Interviewer: The target is peptidoglycan-associated lipoprotein from Pseudomonadota: MNLKQLALATAVATLLAACASTKPAETPAAPVTQAPTTQAPVTSGSEQNQVAMDPLNDPNSPLAKRSVYFAFDSSAVDGEGKTTVANHADYLKGHDKKVIIQGNTDARGSREYNLALGQRRAESVKHAMEVLGVKESQLEAVSFGKEKPKATGHSDADYAENRRADIVYQGQ

The starting minibinder is: MRERFRRAIENQARYGAVTPEEAEEVIREFDELLRRRPGVPDDDEDAYFDLLGEAYAAVRRRHR

Here is the predicted structure of the unmutated complex.
């Protein structure tokens, strides 16, 4: 299966966040100006008093970084990974959202070994979030091992891209 | 530690990394490996992850 289709769940969530279904309501009068922002379609449903942009949908938000990368043979969360975890932990503590932390490995080693290593990576991220105050009920850790590679080549750069844990938000 | 790893295997099945049938067999094999190796300390995380991989490999050998 081409894994681009697994982004379907996240793409569906962004489509639901857009909630464009409110547009079909008749627009009796052209409102005054619509000097909108450049790319964010105005979700002008009805709350014109304050427009709250969900940071999960803001590509300039720190929450746009959804992956924690690991050094070779490591499951430690350090460096930029700590920052990524902290940003998502802050968001999760303020919102009733759930995440699946998906652990991944590069292609070296057996499928079976990599299922275990990916689990260790996912659990390291989950633990770091729990230390920061995220409820365990908001977090699940699962390993895909090497079954869902981000990069399919065999270069050191490809391996580095696959040594990761992805933070995947679940709908409702 | 054993319950933590049992849950990890169940989650792998729930999210489609392995089949539910494989997960059930892996849990049984994992428990058997622990029973046959009483020297594994309960706090030895690395040993538990090694046993997890070994359990998956043993189950795969039985099915090819």
């Amino acid at each position: 299966m081409n894994l681009k289709q697994l982004a379907l769940a996240t793409a569906v969530a962004t489509l639901l966040a857009a909630c464009a279904s409110t547009k079909p309501a008749e627009t009796p009068a052209a409102p005054v100006t619509q000097a909108p922002t450049t790319q964010a379609p105005v979700t002008s449903g009805s709350e014109q008093n304050q427009v709250a942009m969900d940071p999960l949908n803001d590509p300039n938000s720190p929450l746009a970084k959804r992956s924690v990368y690991f050094a070779f043979d490591s499951s430690a969360v350090d460096g930029e990974g700590k920052t990524t975890v902290a940003n998502h932990a802050d968001y999760l503590k303020g919102h009733d959202k759930k995440v699946i932390i998906q652990g991944n490995t590069d292609a070296r080693g057996s499928r079976e070994y990599n299922l275990a290593l990916g689990q260790r990576r996912a659990e390291s991220v989950k633990h770091a979030m729990e230390v920061l105050g995220v409820k365990e009920s908001q977090l699940e850790a699962v390993s895909f091992g090497k079954e869902k590679p981000k990069a399919t080549g065999h270069s050191d750069a490809d391996y580095a891209e696959n040594r990761r844990a992805d933070i995947v938000y679940q709908g409702q | 530690m054993r319950e933590r790893f049992r849950r990890a295997i169940e989650n792998q099945a729930r999210y489609g990394a392995v089949t539910p049938e494989e997960a059930e067999e892996v849990i049984r094999e994992f428990d058997e490996l622990l029973r046959r190796r009483p020297g594994v300390p309960d706090d030895d995380e690395d040993a538990y992850f090694d046993l997890l991989g070994e359990a998956y490999a043993a189950v795969r050998r039985r099915h090819r």

Every gain, loss or lack of change discussed here, like every structure, is computed rather than measured.

The first variant changes the binder from Q to M at position 12, in helix 1, and from Y to F at position 56, in helix 3. What happens?

Designer: The starting design has no reliable placement on the target, so the old contacts are unknown. The variant ranks higher and becomes the working design. M12 rests against the target's Q119, and F56 against its E112 and L115. Both edits remove polar groups, which may suit the carbon-rich parts of those side chains, but neither can be credited alone.

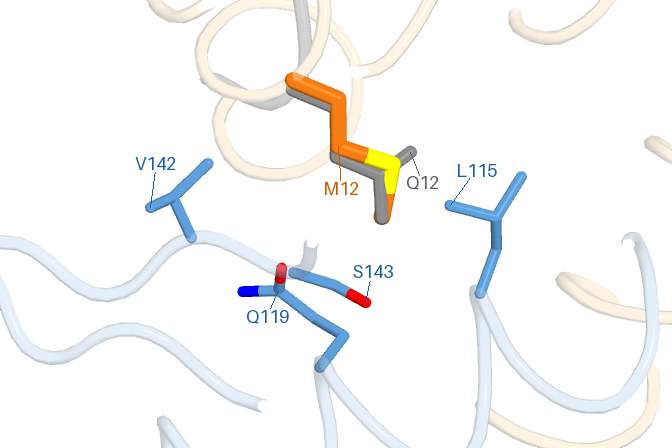
Q to M at position 12, with the old side chain gray, the new one orange, and target residues L115, Q119, V142 and S143 blue. Here and below, any dashes link polar atoms that lie close in one sampled model; only those that persist from model to model count as bonds in the text.

Interviewer: What about M to D at position 12, with D to Y at position 46?

Designer: M12 touches the target's Q119, and D46, in helix 3, forms a salt bridge with its R120. The pair is predicted to weaken binding greatly, and no dependable pose remains. Putting charge at a packing site and removing a salt bridge could each contribute.

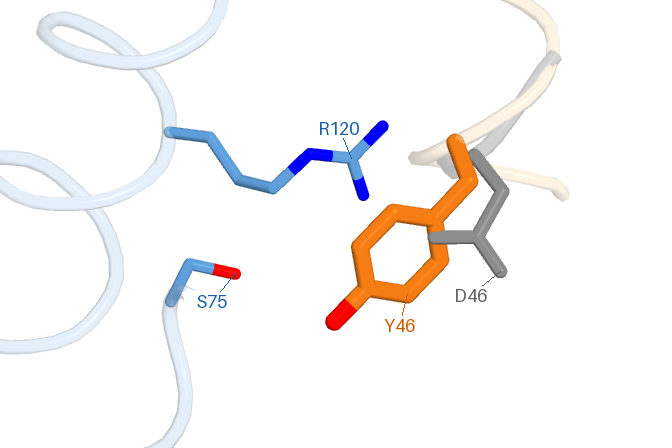
D to Y at position 46 near target S75 and R120, with the variant laid onto the earlier pose.

Interviewer: And F to Y at position 49?

Designer: F49, in helix 3, lies against the target's Q119, R120 and E123. The variant ranks about the same, so the working design keeps F49. Tyrosine still meets Q119 and R120, suggesting that the shared ring does most of the work.

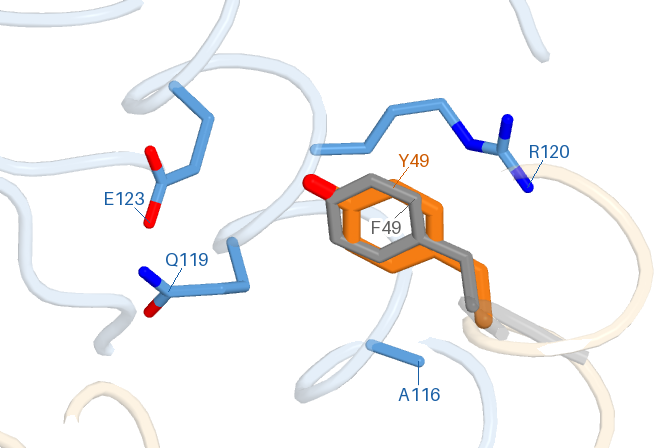
F to Y at position 49, beside target A116, Q119, R120 and E123.

Interviewer: How do R to P at position 4 and N to R at position 11 fare?

Designer: Both are in helix 1, where R4 forms a salt bridge with the target's E123 and N11 touches its E140. Together they are predicted to stabilize the complex, and both carry forward. P4 makes no lasting contact, but R11 takes over the bridge to E123, packs against target E140 and V142, and hydrogen bonds to the backbone of A141. Arginine's reach probably ties the target's helix and strand to the binder, though proline's effect isn't separated out.

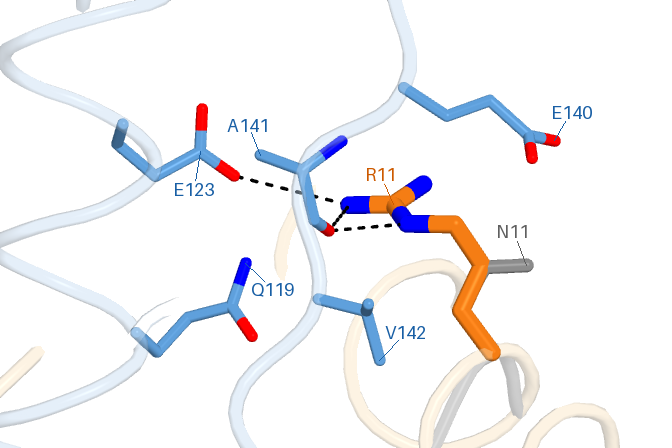
N to R at position 11 near target E123, E140, A141 and V142, with the old binder laid onto the new pose.

Interviewer: What does Y to K at position 15 do?

Designer: Y15, in helix 1, covers the target's I100, V142 and F144 and hydrogen bonds to its E140. The edit is predicted to impair binding severely. The binder can no longer be placed with confidence, probably because a flexible, charged lysine cannot replace a broad ring on that hydrophobic patch.

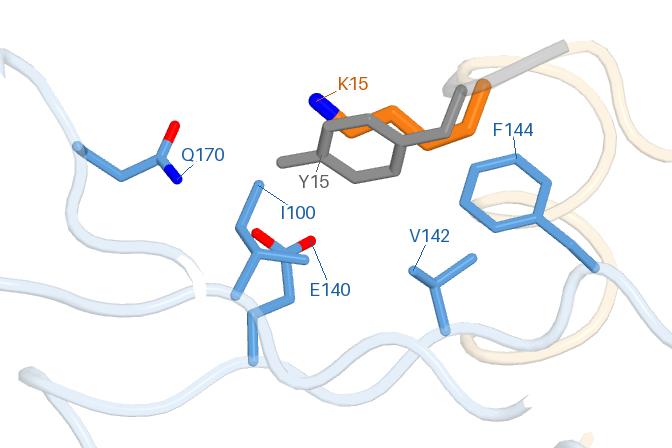
Y to K at position 15, beside target I100, E140, V142 and F144.

Interviewer: And G to A at position 53?

Designer: G53, in helix 3, only grazes the target's E112 and A116. This variant is predicted to bind better and becomes the working design. Alanine's contact is still faint, now extending to target Y113. Its methyl may fill a small gap, and alanine also favors a helix more than glycine does.

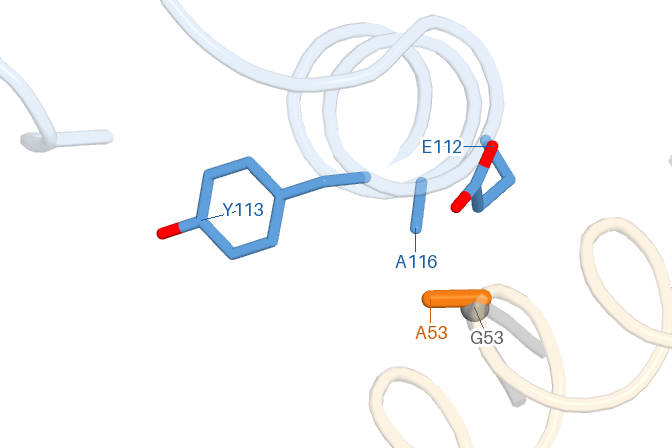
G to A at position 53, beside target E112, Y113 and A116.

Interviewer: Suppose A to L at position 8 comes with Y to K at position 15.

Designer: A8, in helix 1, sits against the target's Q119. Y15 covers the hydrophobic patch and here hydrogen bonds to target E140 and Q170. The variant ranks far lower, with no trustworthy pose. The lysine edit is damaging by itself, so this says little about leucine.

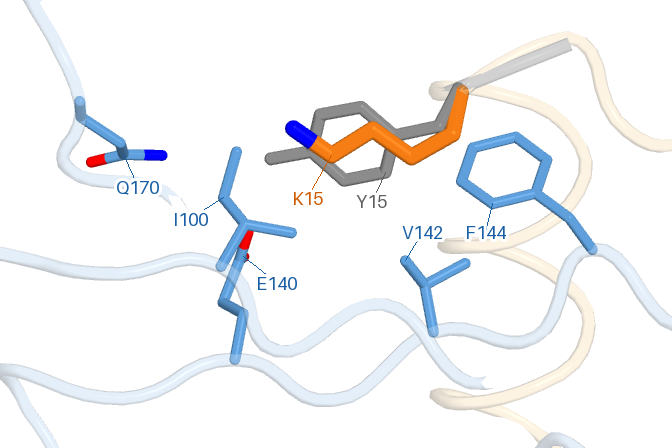
Y to K at position 15 near target I100, E140, V142, F144 and Q170, with the variant laid onto the earlier pose.

Interviewer: What about reverting M to Q at position 12?

Designer: M12 leans on the target's Q119. The reversal is predicted to destabilize the complex greatly. Glutamine hydrogen bonds to Q119 and touches target V142, while the binder's A57 loses contact with target E112. The new bond apparently doesn't repay the cost of moving an amide out of water.

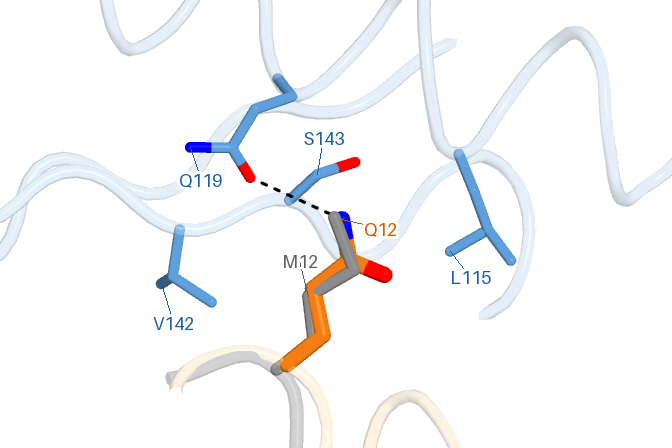
M to Q at position 12, beside target L115, Q119, V142 and S143.

Interviewer: Next is Y to M at position 15, with F to I at position 49.

Designer: Y15 spans the target's hydrophobic patch and bonds to its E140 and Q170, while F49 meets its Q119 and R120. The variant is predicted to bind far worse, and its position becomes uncertain. Both replacements are hydrophobic, so ring shape or tyrosine's hydrogen bonding may matter, though the edits can't be judged separately.

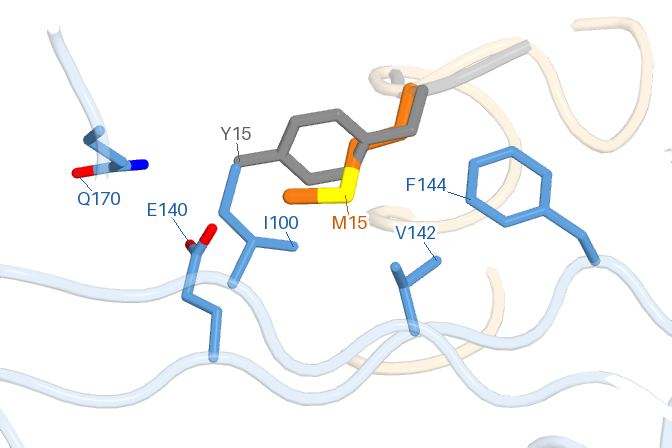
Y to M at position 15 near target I100, E140, V142 and F144, with the variant laid onto the earlier pose.

Interviewer: How about R to V at position 11, with A to L at position 53?

Designer: R11 engages the target's E123, E140, A141 and V142, and A53 brushes its E112, Y113 and A116. This combination ranks much lower. Valine keeps the packing against E140 and V142 but loses the salt bridge and backbone hydrogen bond. Leucine presses on E112 and Y113, and the binder's A57 comes away from E112. Lost polar contacts, crowding at helix 3, or both could be responsible.

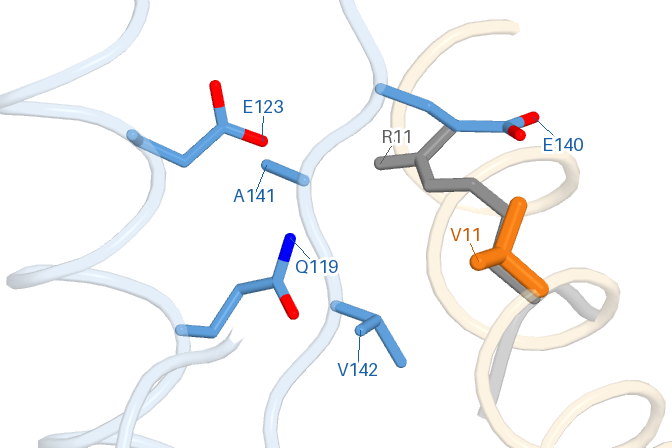
R to V at position 11, beside target E123, E140, A141 and V142.

Interviewer: And L to V at position 52?

Designer: L52, in helix 3, rests on the target's A116. The edit is predicted to weaken binding sharply, leaving no clear docking arrangement. Valine may be too short to reach such a small residue, and its branching near the backbone is less suited to a helix.

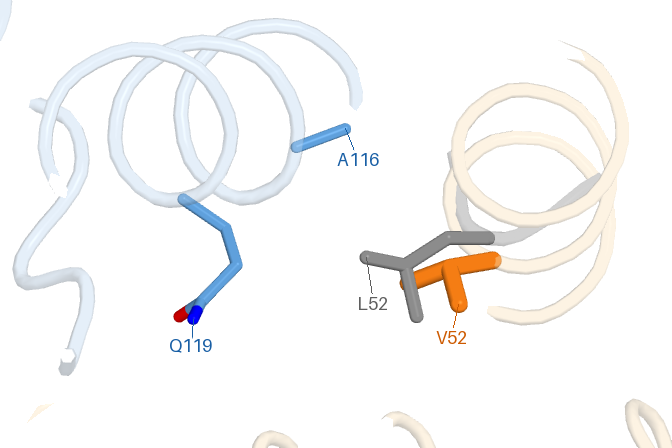
L to V at position 52, beside target A116 and Q119.

Interviewer: What happens with M to I at position 12?

Designer: M12 packs against the target's Q119. With isoleucine, the design ranks far lower. The side chain contacts target V142 and S143 instead. Hydrophobicity alone seems insufficient here, and methionine's slender, flexible shape may be what fits.

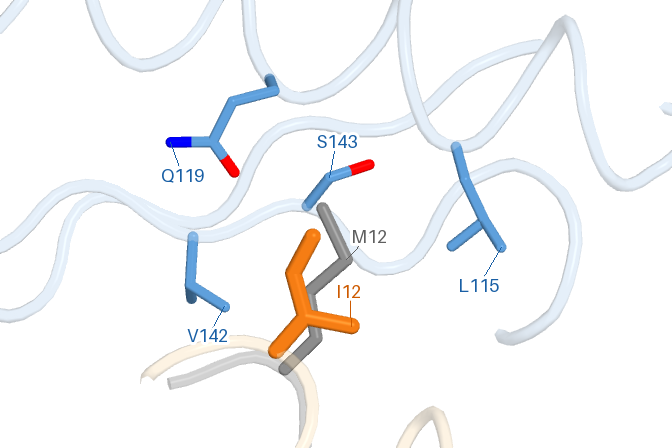
M to I at position 12, beside target L115, Q119, V142 and S143.

Interviewer: Take R to I at position 11, with A to L at position 17.

Designer: R11 links the target's E123 with its strand around A141, and A17, in a binder loop, touches target F144. These edits are predicted to destabilize the complex severely, and no reliable pose emerges. Isoleucine cannot make arginine's polar contacts, and leucine might crowd F144, but their shares are unknown.

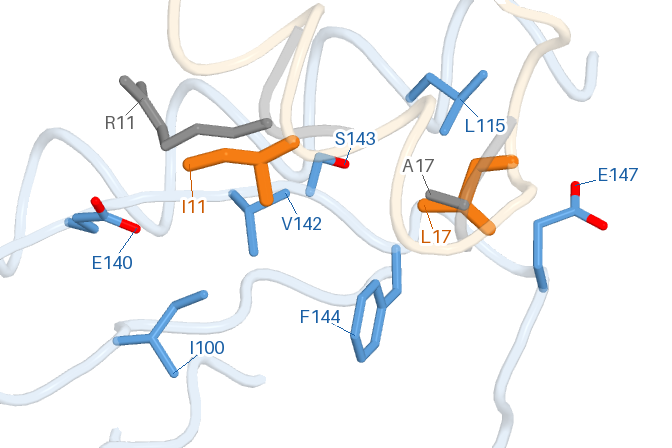
R to I at position 11 and A to L at position 17, beside target E140, V142 and F144.

Interviewer: What about F to W at position 49, with A to L at position 53?

Designer: F49 lies on the target's Q119 and R120, and A53 skims its E112, Y113 and A116. The variant is predicted to bind worse. Tryptophan adds target E123, and leucine packs against Y113 and A116. However, the binder's A57 again loses target E112, and the binder's E22 comes near that same negative residue. Both variants with L53 lose the A57 contact, hinting that bulk there shifts helix 3.

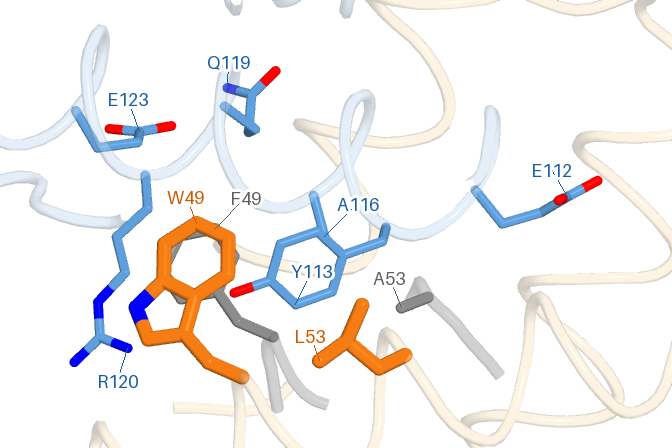
F to W at position 49 and A to L at position 53, beside target Y113, A116, Q119, R120 and E123.

Interviewer: And F to T at position 49?

Designer: That replaces the ring lying across the target's Q119 and R120. It is predicted to impair binding greatly, with the binder's placement unresolved. Small, polar threonine probably cannot cover those long side chains.

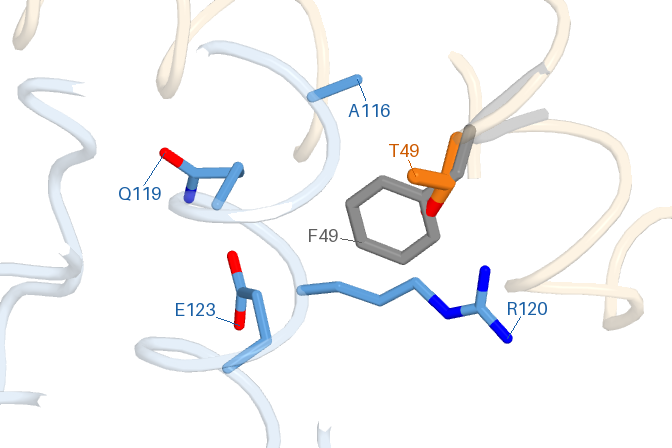
F to T at position 49, beside target A116, Q119, R120 and E123.

Interviewer: How do M to F at position 12 and E to M at position 22 fare?

Designer: M12 contacts the target's Q119, and E22, in helix 2, forms a salt bridge with its R111. The variant ranks far lower and lacks a convincing pose. A rigid ring may fit poorly at position 12, and methionine cannot keep the salt bridge, so either edit could explain it.

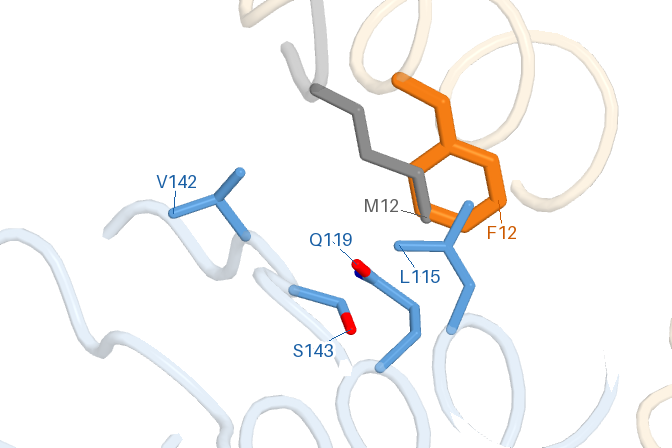
M to F at position 12, beside target L115, Q119, V142 and S143.

Interviewer: What does R to E at position 60 do?

Designer: R60, in helix 3, packs against the target's E112 and forms a salt bridge with it. The edit is predicted to weaken binding. Glutamate pairs with target R111 instead but still touches E112, where repulsion probably outweighs the new attraction.

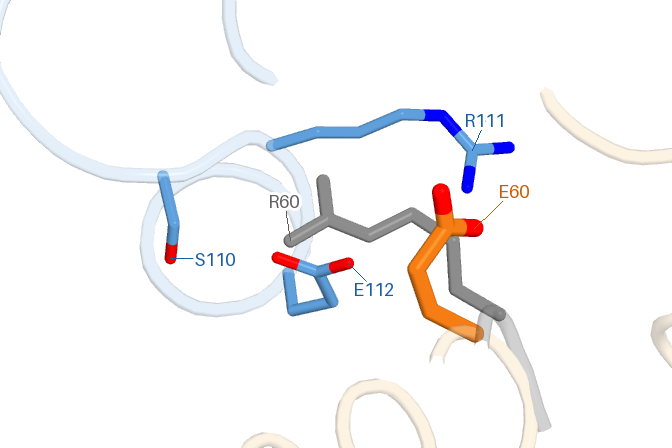
R to E at position 60, beside target S110, R111 and E112.

Interviewer: And M to R at position 12?

Designer: Methionine there sits against the target's Q119. The arginine variant is predicted to bind much worse and cannot be confidently positioned. Arginine is also long and flexible, but its large charged tip is probably costly to bury.

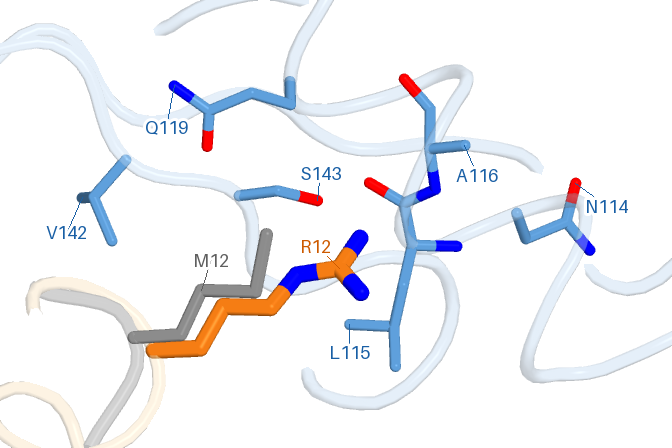
M to R at position 12 near target L115, Q119, V142 and S143, with the variant laid onto the earlier pose.

Interviewer: What about F to Y at position 49 on the current working design?

Designer: F49 now touches the target's Q119 and R120. This time the edit is predicted to improve binding, and it is kept. Tyrosine has the same partners, so the contacts don't explain the gain. The earlier neutral result suggests that its effect depends on the rest of the binder.

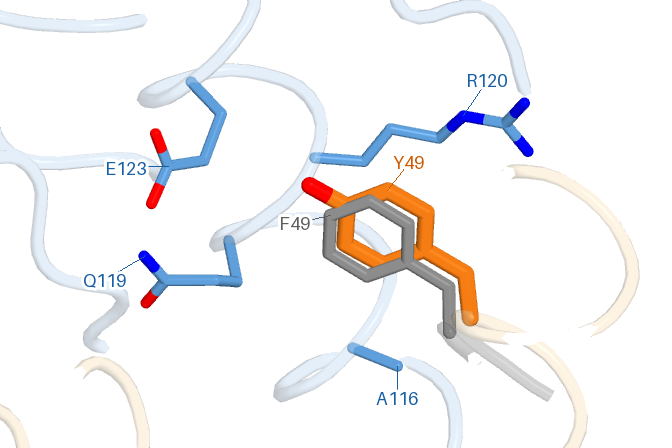
F to Y at position 49, beside target A116, Q119, R120 and E123.

Interviewer: Which design is best overall?

Designer: That one, which ranks far higher than the start and has a confidently predicted interface. It carries R to P at position 4, N to R at position 11, Q to M at position 12, F to Y at position 49, G to A at position 53 and Y to F at position 56.

Its sequence is: MREPFRRAIERMARYGAVTPEEAEEVIREFDELLRRRPGVPDDDEDAYYDLLAEAFAAVRRRHR

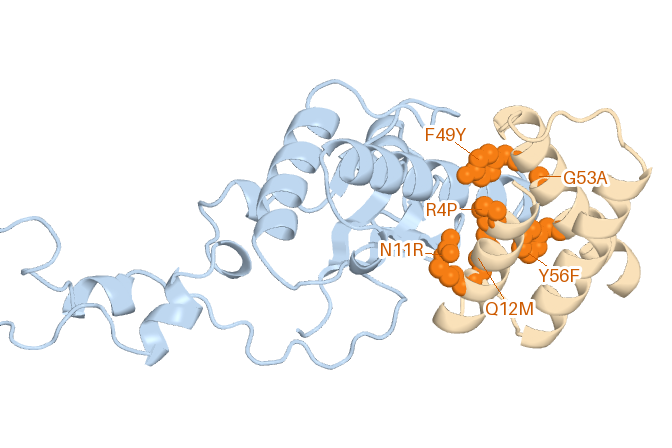
The whole final complex, with the target pale blue, the binder pale orange, and side chains that differ from the start as orange spheres.

Interviewer: So what does this target want from a binder?

Designer: On helix 1, the predictions favor arginine at position 11, reaching the target's E123 and A141 backbone, methionine at 12 against its Q119, and tyrosine at 15 over its I100, V142 and F144. On helix 3, they favor an aromatic ring at 49, preferably tyrosine, across target Q119 and R120, leucine at 52 on target A116, and a small alanine at 53. Phenylalanine at 56 meets target E112 and L115, though its benefit is never isolated.

Around this core, the binder's R14, E22, D46 and R60 pair with the target's E140, R111, R120 and E112, respectively. Of these, only position 60 is edited alone, and it prefers arginine to glutamate.

The predictions argue against polar, charged or branched replacements at 12, lysine at 15, and smaller side chains at 49 or 52. Less directly, the paired edits warn against bulk at 53 and against giving up arginine at 11.